Scientist: How does a nanobody grip an exposed strand where backbone groups needing hydrogen bonds sit among hydrophobic side chains and arginines? That is the problem posed by this Rieske domain-containing protein from Actinomycetes.

The target sequence is: MRLPDPLGGGLQEVHVVTFSVAGRNNCAVIAGEPYVYARTDEGSFVMRARCPHRGGPLHLAELAPEGNRLVCPWHERKTSLTRLRQEIPAVRSGDTVTAVFPGLPDAEVCTGHRPLSADLAG

The starting nanobody is: EVQLVESGGGLVKPGGSLRLSCAASGFTISSYIMAWFRQAPGKEREFVSAILGKNIPAYADSVKGRFTISRDNAKNSLYLQMNSLRAEDTAVYYCARDDWKDNNLDDDDVQYWGQGTLVTVSS

Predicted structure:
């Protein structure tokens, strides 16, 4: 299965992964990058669990008072909620979510656990 | 007005095939995540298949290799080709769309379902 490469390099392989919205397997890890299913007052979506700046724990972020950004606890960096919710296409049914992740064909795919902040645990 | 109308259900013997259609109106299907769900009698609704991102099919494990999701943007329609049907595929099948032009469809928040089409797989 191939998609146009969003970085402009051509067709890119993808990983279709099903994982849990909560509990022991609530984190999909694609080539070492963790992703979680966030449930917020402004919507629910699969998002990266690491802040782009220095890899802080975005899965523990709080929703900013203005409601459009997540505040990473390490440097209080704000990350756009609108951008995060558009990165990873996903469908949720009950306790599971199925999402499409870009990646090299031989990238490691596994699941694990990440705790979520109250603002992301719905 | 957003409408989704499923068709193509029926009675079929095990090993048989059916093709389900979902005719969409009031919106352009290529702008949304579109999915098929099913609900068997006495069971919770479950995910069957979706088209994610820019045309990436996803399938529940129970149907992989037997079902194929597709869409025809010119006809604004979603399809589910079901082959090698089994008794456990018996269910009402629903077409669904998310509420936003986002990359996310959550079955608890779906506002736009079709009326469903019954598939019965029986000897």
């Amino acid at each position: 299965m191939r998609l146009p490469d969003p970085l402009g390099g051509g067709l890119q392989e993808v990983h279709v992964v099903t994982f849990s919205v909560a509990g022991r397997n609530n984190c999909a890890v694609i080539a070492g990058e963790p992703y979680v299913y966030a449930r917020t007052d402004e919507g629910s979506f699969v998002m990266r669990a690491r802040c782009p700046h220095r890899g802080g724990p975005l899965h523990l972020a709080e929703l900013a008072p203005e409601g459009n950004r997540l505040v990473c606890p390490w440097h209080e960096r704000k990350t756009s909620l609108t951008r995060l919710r558009q990165e990873i296409p996903a469908v949720r049914s009950g306790d599971t979510v199925t999402a499409v992740f870009p990646g090299l064909p031989d990238a490691e795919v596994c699941t694990g656990h990440r705790p979520l902040s109250a603002d992301l645990a719905g | 007005e957003v409408q989704l109308v499923e068709s193509g259900g029926g009675l079929v013997k095990p090993g048989g095939s059916l093709r389900l259609s979902c005719a969409a109106s009031g919106f352009t299907i290529s702008s949304y995540i579109m999915a098929w769900f099913r609900q068997a009698p006495g069971k919770e609704r479950e995910f069957v298949s979706a088209i994610l991102g820019k045309n990436i099919p996803a399938y529940a494990d129970s149907v992989k290799g037997r079902f194929t999701i597709s869409r025809d943007n010119a006809k604004n329609s979603l399809y589910l080709q079901m082959n090698s049907l089994r008794a456990e595929d018996t269910a009402v099948y629903y077409c669904a769309r998310d509420d936003w032009k986002d990359n996310n469809l959550d079955d608890d928040d779906v506002q736009y379902w079709g009326q469903g089409t019954l598939v019965t797989v029986s000897s």

Colleague: Everything said here about structures and binding comes from computed predictions, not measurements. Numbering is sequential along each chain, not an antibody scheme. Initially, the binder's CDR3 pairs with the backbone of target Ala90 and Arg92, while CDR2 covers the hydrophobic patch around target Val91. Each candidate is compared with its parent, the best design so far.

Scientist: What does G53L+N103W+D106E do?

Colleague: It is predicted to bind worse. In the parent, binder Asn103 hydrogen-bonds to target Gln86, and binder Asp106 engages target Tyr37 and Arg92. Larger side chains may not fit there, but the candidate has no reliable pose to show it.

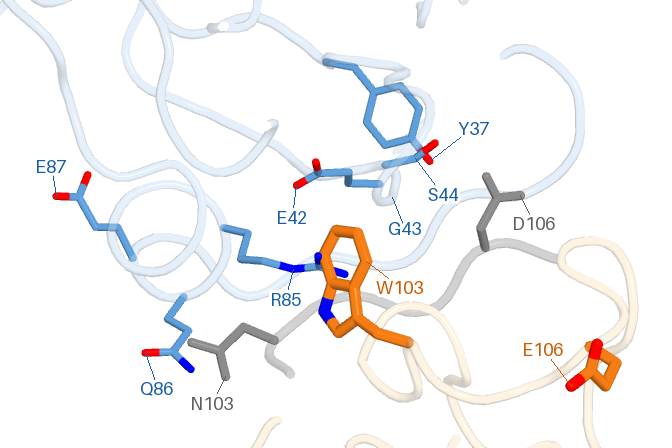
N103W+D106E is overlaid on the parent's pose near target Tyr37 and Gln86, with old side chains gray, new ones orange and target residues blue. In every panel, a dashed line is a polar contact in that particular model; the text follows the consensus of the predictions, so the two can differ.

Scientist: And I33V+L52F+G53L?

Colleague: The predicted effect is positive, making this the parent. In CDR2, Phe52 covers target Pro89, Ala90, Val91 and Val100 as leucine does, perhaps filling the patch more fully. Binder Val33 and Leu53 make no lasting contact, though no swap is isolated.

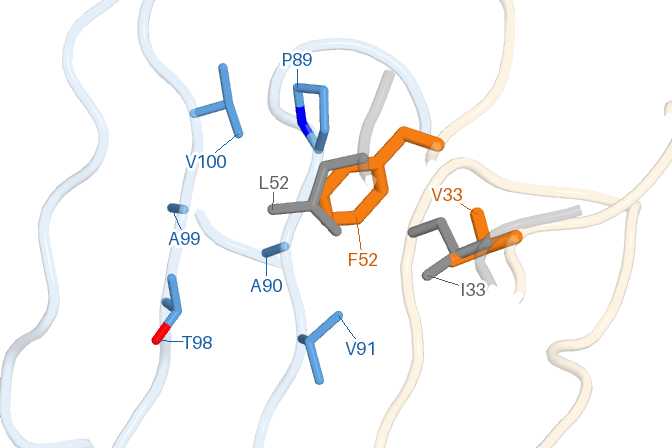
L52F+I33V is shown with target Pro89, Val91 and Val100.

Scientist: What about A58V+D99N+D107P?

Colleague: Predicted affinity is higher, and all three carry forward. Binder Val58 settles against target Thr98, which alanine only grazes. In CDR3, Pro107 rests on target Arg92, giving up aspartate's hydrogen bonds to target Arg92 and Gly94. Binder Asn99 stays off the interface, so added packing may outweigh those bonds.

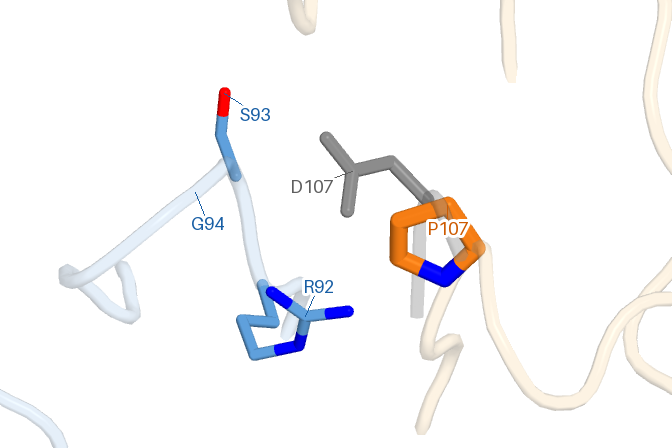
D107P is shown with target Arg92, Ser93 and Gly94.

Scientist: How does V33I+F52L+D98Q fare?

Colleague: Predicted affinity is essentially unchanged, so the parent stays. Binder Ile33 reaches target Pro89, while binder Leu52 retains only target Val100, so gain and loss may cancel. Binder position 98 has no stable contact either way.

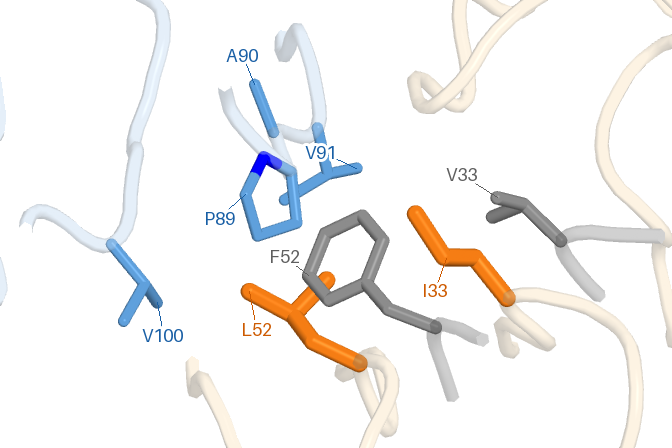
F52L+V33I is shown with target Pro89 and Val100.

Scientist: And F52W+L53F+W100Y?

Colleague: This is predicted to bind far worse. Binder Trp52 covers the same patch, and binder Phe53 finds no partner. In CDR3, Tyr100 loses tryptophan's packing against target Glu42, Gly43 and Arg85. That loss or crowding at binder position 52 could be responsible.

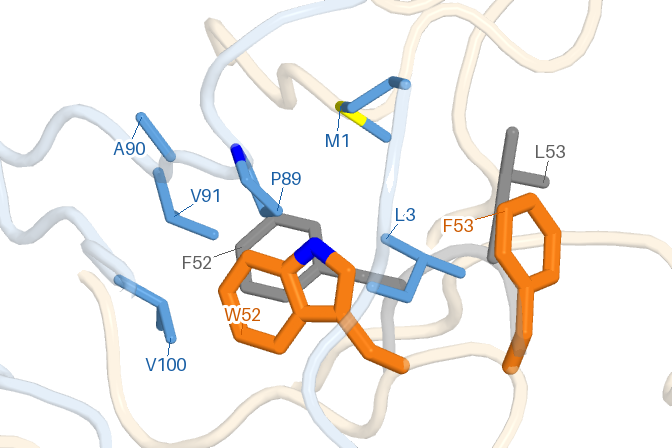
F52W+L53F is shown with target Leu3, Pro89 and Val91.

Scientist: What happens with A50V+W100P+L105Y?

Colleague: The predicted effect is strongly negative. Binder Pro100 also forfeits the tryptophan contacts. Binder Val50 and Tyr105 both press on target Val91, while binder Phe52 loses it, suggesting that the larger residues compete for limited room.

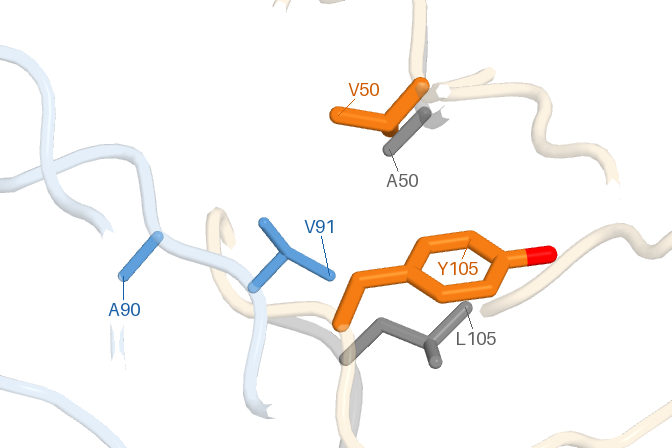
L105Y+A50V is shown with target Ala90 and Val91.

Scientist: How about F52G+V58L+N103G?

Colleague: Predicted affinity is much lower, with no dependable pose. The glycines remove side chains that flank target Pro89 and may loosen both loops. What binder Leu58 does near target Thr98 is unknown.

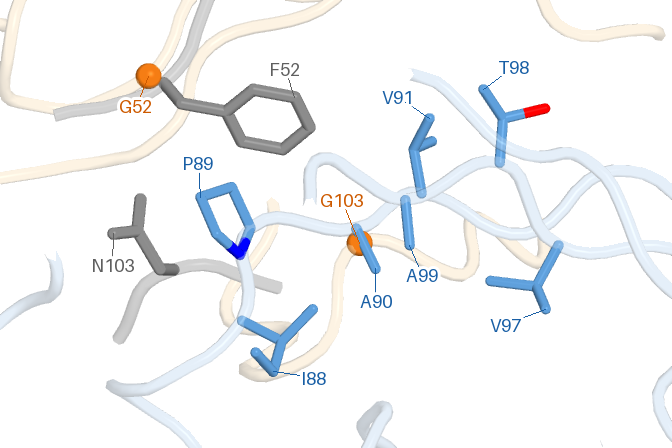
N103G+F52G is overlaid on the parent's pose near target Pro89 and Val91.

Scientist: And N103I+L105I+P107Q?

Colleague: These swaps are expected to reduce affinity. Binder Ile103 and Ile105 keep the pairing with target Ala90 and Arg92, and binder Gln107 even adds hydrogen bonds. However, the backbone bond from binder position 103 to target Arg85 disappears, and binder Asn104 trades target Val46 and Ile88 for Ala90. Branched neighbours may reseat it less favorably.

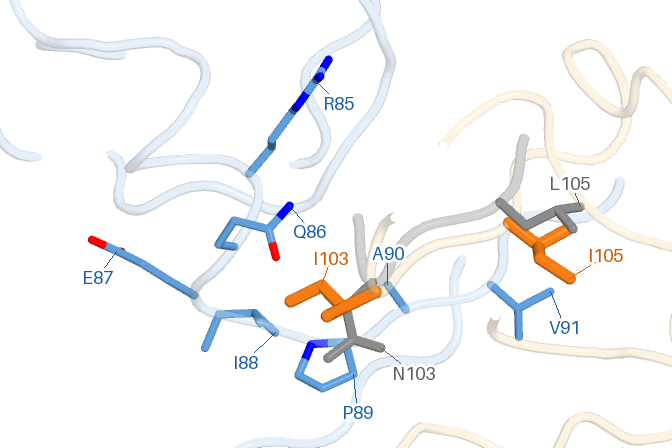
N103I+L105I is shown with target Arg85 through Val91.

Scientist: What does V33I+L53N do?

Colleague: It is predicted to bind better and becomes the parent. Ile33 in CDR1 gains target Pro89, while binder Asn53, like leucine, has no lasting contact and may suit solvent better. The pose shifts: binder Asn103 gains a hydrogen bond to target Gln86, binder Asn104 engages target Tyr37, and binder Trp100 leaves target Glu42 and Gly43. Those tryptophan contacts therefore seem dispensable here. Neither swap earns sole credit.

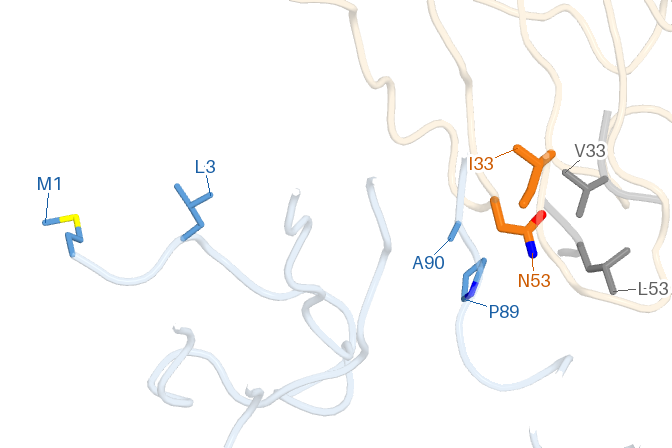
V33I+L53N is shown with target Leu3, Pro89 and Ala90.

Scientist: What about F52W+N103P+N104D?

Colleague: Expected affinity drops sharply, and no trustworthy pose emerges. The parent's Asn103 pairs with target Ala90, and its Asn104 nestles among target Tyr37, Ser44 and Phe45. Proline removes a backbone hydrogen-bond donor, aspartate may bury a charge, and tryptophan adds bulk; any could contribute.

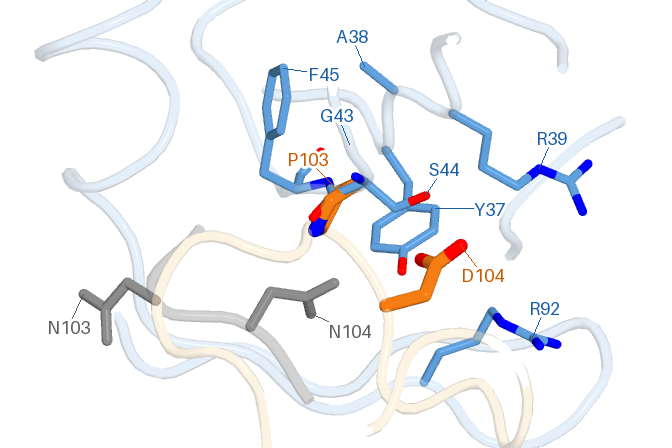
N103P+N104D is overlaid on the parent's pose near target Tyr37, Ser44 and Phe45.

Scientist: And K101V+N103H+P107G?

Colleague: The candidate is predicted to bind much worse. Binder Val101 and His103 both lose hydrogen bonds to target Gln86. Binder Gly107 exchanges packing on target Arg92 for a backbone bond. The pose moves and binder Ile33 leaves target Pro89, suggesting a less well-seated interface.

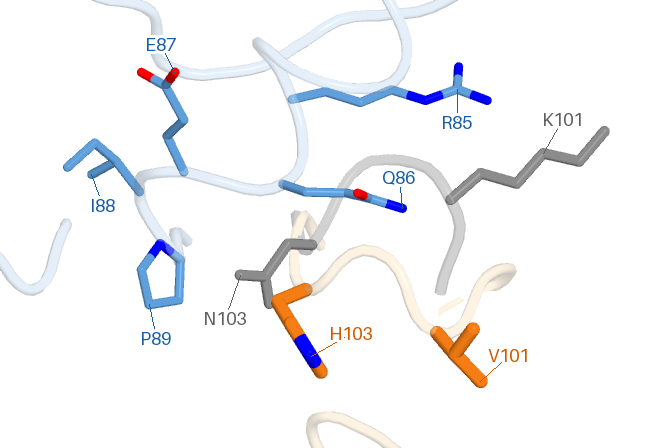
N103H+K101V is shown with target Arg85, Gln86 and Pro89.

Scientist: How does F52L+N104Y+P107A fare?

Colleague: Its predicted effect is large and negative. Binder Leu52 covers less of the hydrophobic patch, and binder Ala107 only brushes target Arg92. Binder Tyr104 keeps target Tyr37 but leaves Phe45 and leans on Arg92. In the shifted pose, binder Asp106 loses its bonds to target Tyr37 and Arg92, possibly displaced by the new ring.

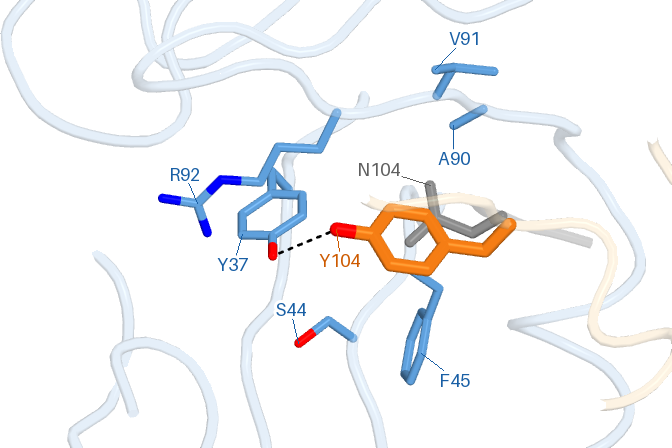
N104Y is shown with target Tyr37, Phe45 and Arg92.

Scientist: What happens with A50Y+L105Y+D108E?

Colleague: Predicted affinity is far lower, and the binder cannot be placed reliably. The parent's Ala50 and Leu105 both touch target Val91, where tyrosines probably lack room. Binder Glu108 keeps its charge, but its length could disturb the salt bridge to target Arg92.

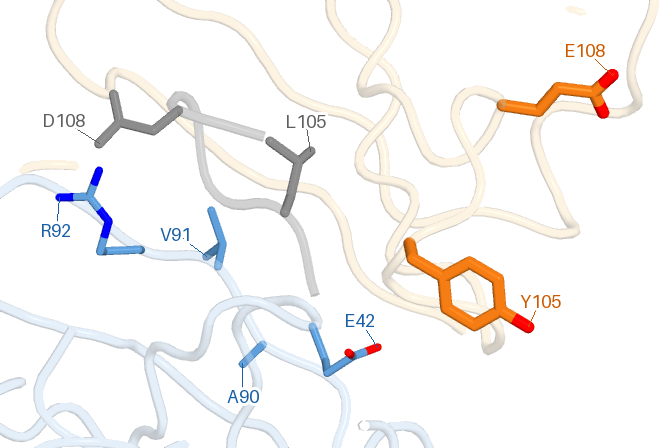
L105Y+D108E is overlaid on the parent's pose near target Val91 and Arg92.

Scientist: And A50Y+F52W+D102L?

Colleague: This is expected to reduce affinity greatly, again without a credible pose. Leucine cannot reproduce binder Asp102's salt bridge to target Arg85, and the enlarged CDR2 side chains may crowd target Val91.

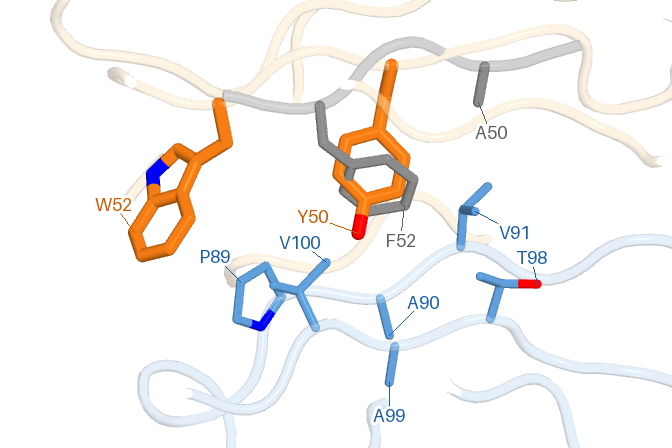
F52W+A50Y is shown with target Pro89, Val91 and Val100.

Scientist: How about F52M+I56V?

Colleague: The predicted effect is negative. Binder Met52 touches the same residues as phenylalanine, and binder Val56 meets target Met1, Leu3 and Val100, whereas isoleucine only skims the target. The contacts do not explain this result.

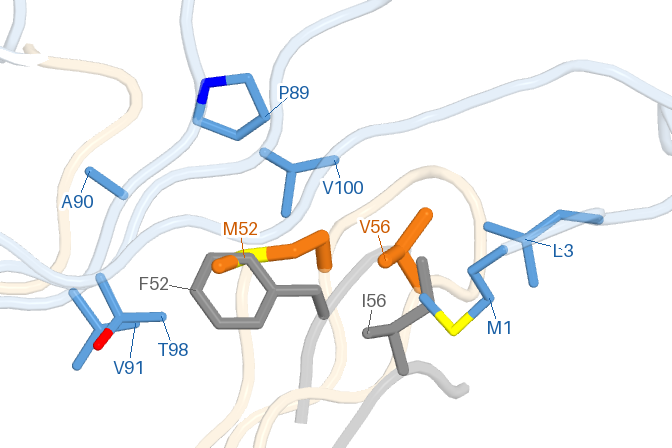
F52M+I56V is shown with target Met1, Leu3, Pro89 and Val100.

Scientist: What does D102K+D108P do?

Colleague: It is predicted to bind worse. Binder Lys102 reaches the backbone of target Glu42, but puts a positive charge beside target Arg85 in place of a salt bridge. Binder Pro108 loses the bridge to target Arg92. Poorer charge matching is a likely cause.

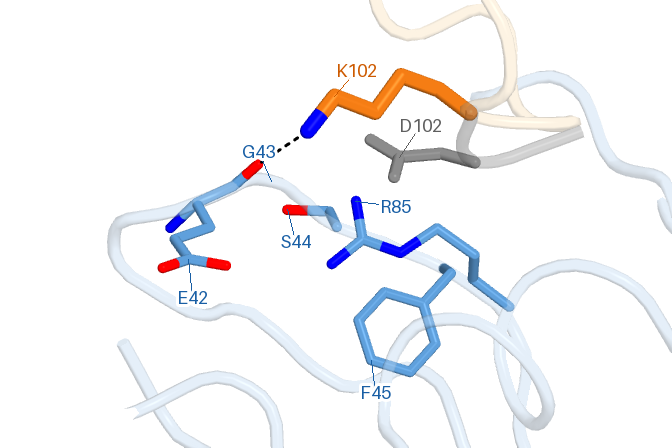
D102K is shown with target Glu42, Ser44 and Arg85.

Scientist: Which design comes out best overall?

Colleague: The V33I+L53N candidate, which is predicted to bind far better than the start and has a confidently modelled interface. With binder Ile33 restored, its net swaps are L52F+G53N+A58V+D99N+D107P.

Its sequence is: EVQLVESGGGLVKPGGSLRLSCAASGFTISSYIMAWFRQAPGKEREFVSAIFNKNIPVYADSVKGRFTISRDNAKNSLYLQMNSLRAEDTAVYYCARDNWKDNNLDPDDVQYWGQGTLVTVSS

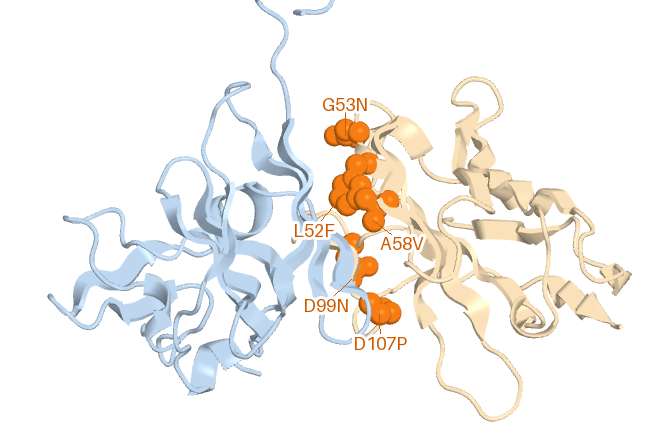
The final complex shows the target in pale blue and the binder in pale orange, with side chains that differ from the start as orange spheres.

Scientist: So what does this target want from a binder?

Colleague: The predictions favor a CDR3 that pairs with the backbone of target Ala90 and Arg92 through binder Asn103 and Leu105. Compact amides at binder positions 103 and 104 hydrogen-bond to target Gln86 and Tyr37. Acidic side chains meet the arginines: binder Asp102 faces target Arg85, while binder Asp106 and Asp108 face target Arg92, with binder Pro107 packed alongside.

For the hydrophobic patch, they favor binder Phe52 flanked by modest nonpolar residues: Ile33, Ala50 and Val58. They disfavor candidates with extra bulk at binder positions 50, 52, 104 or 105, replacement of binder Asn103, or loss of the acids. Because the swaps come in groups, each single-position preference remains an inference.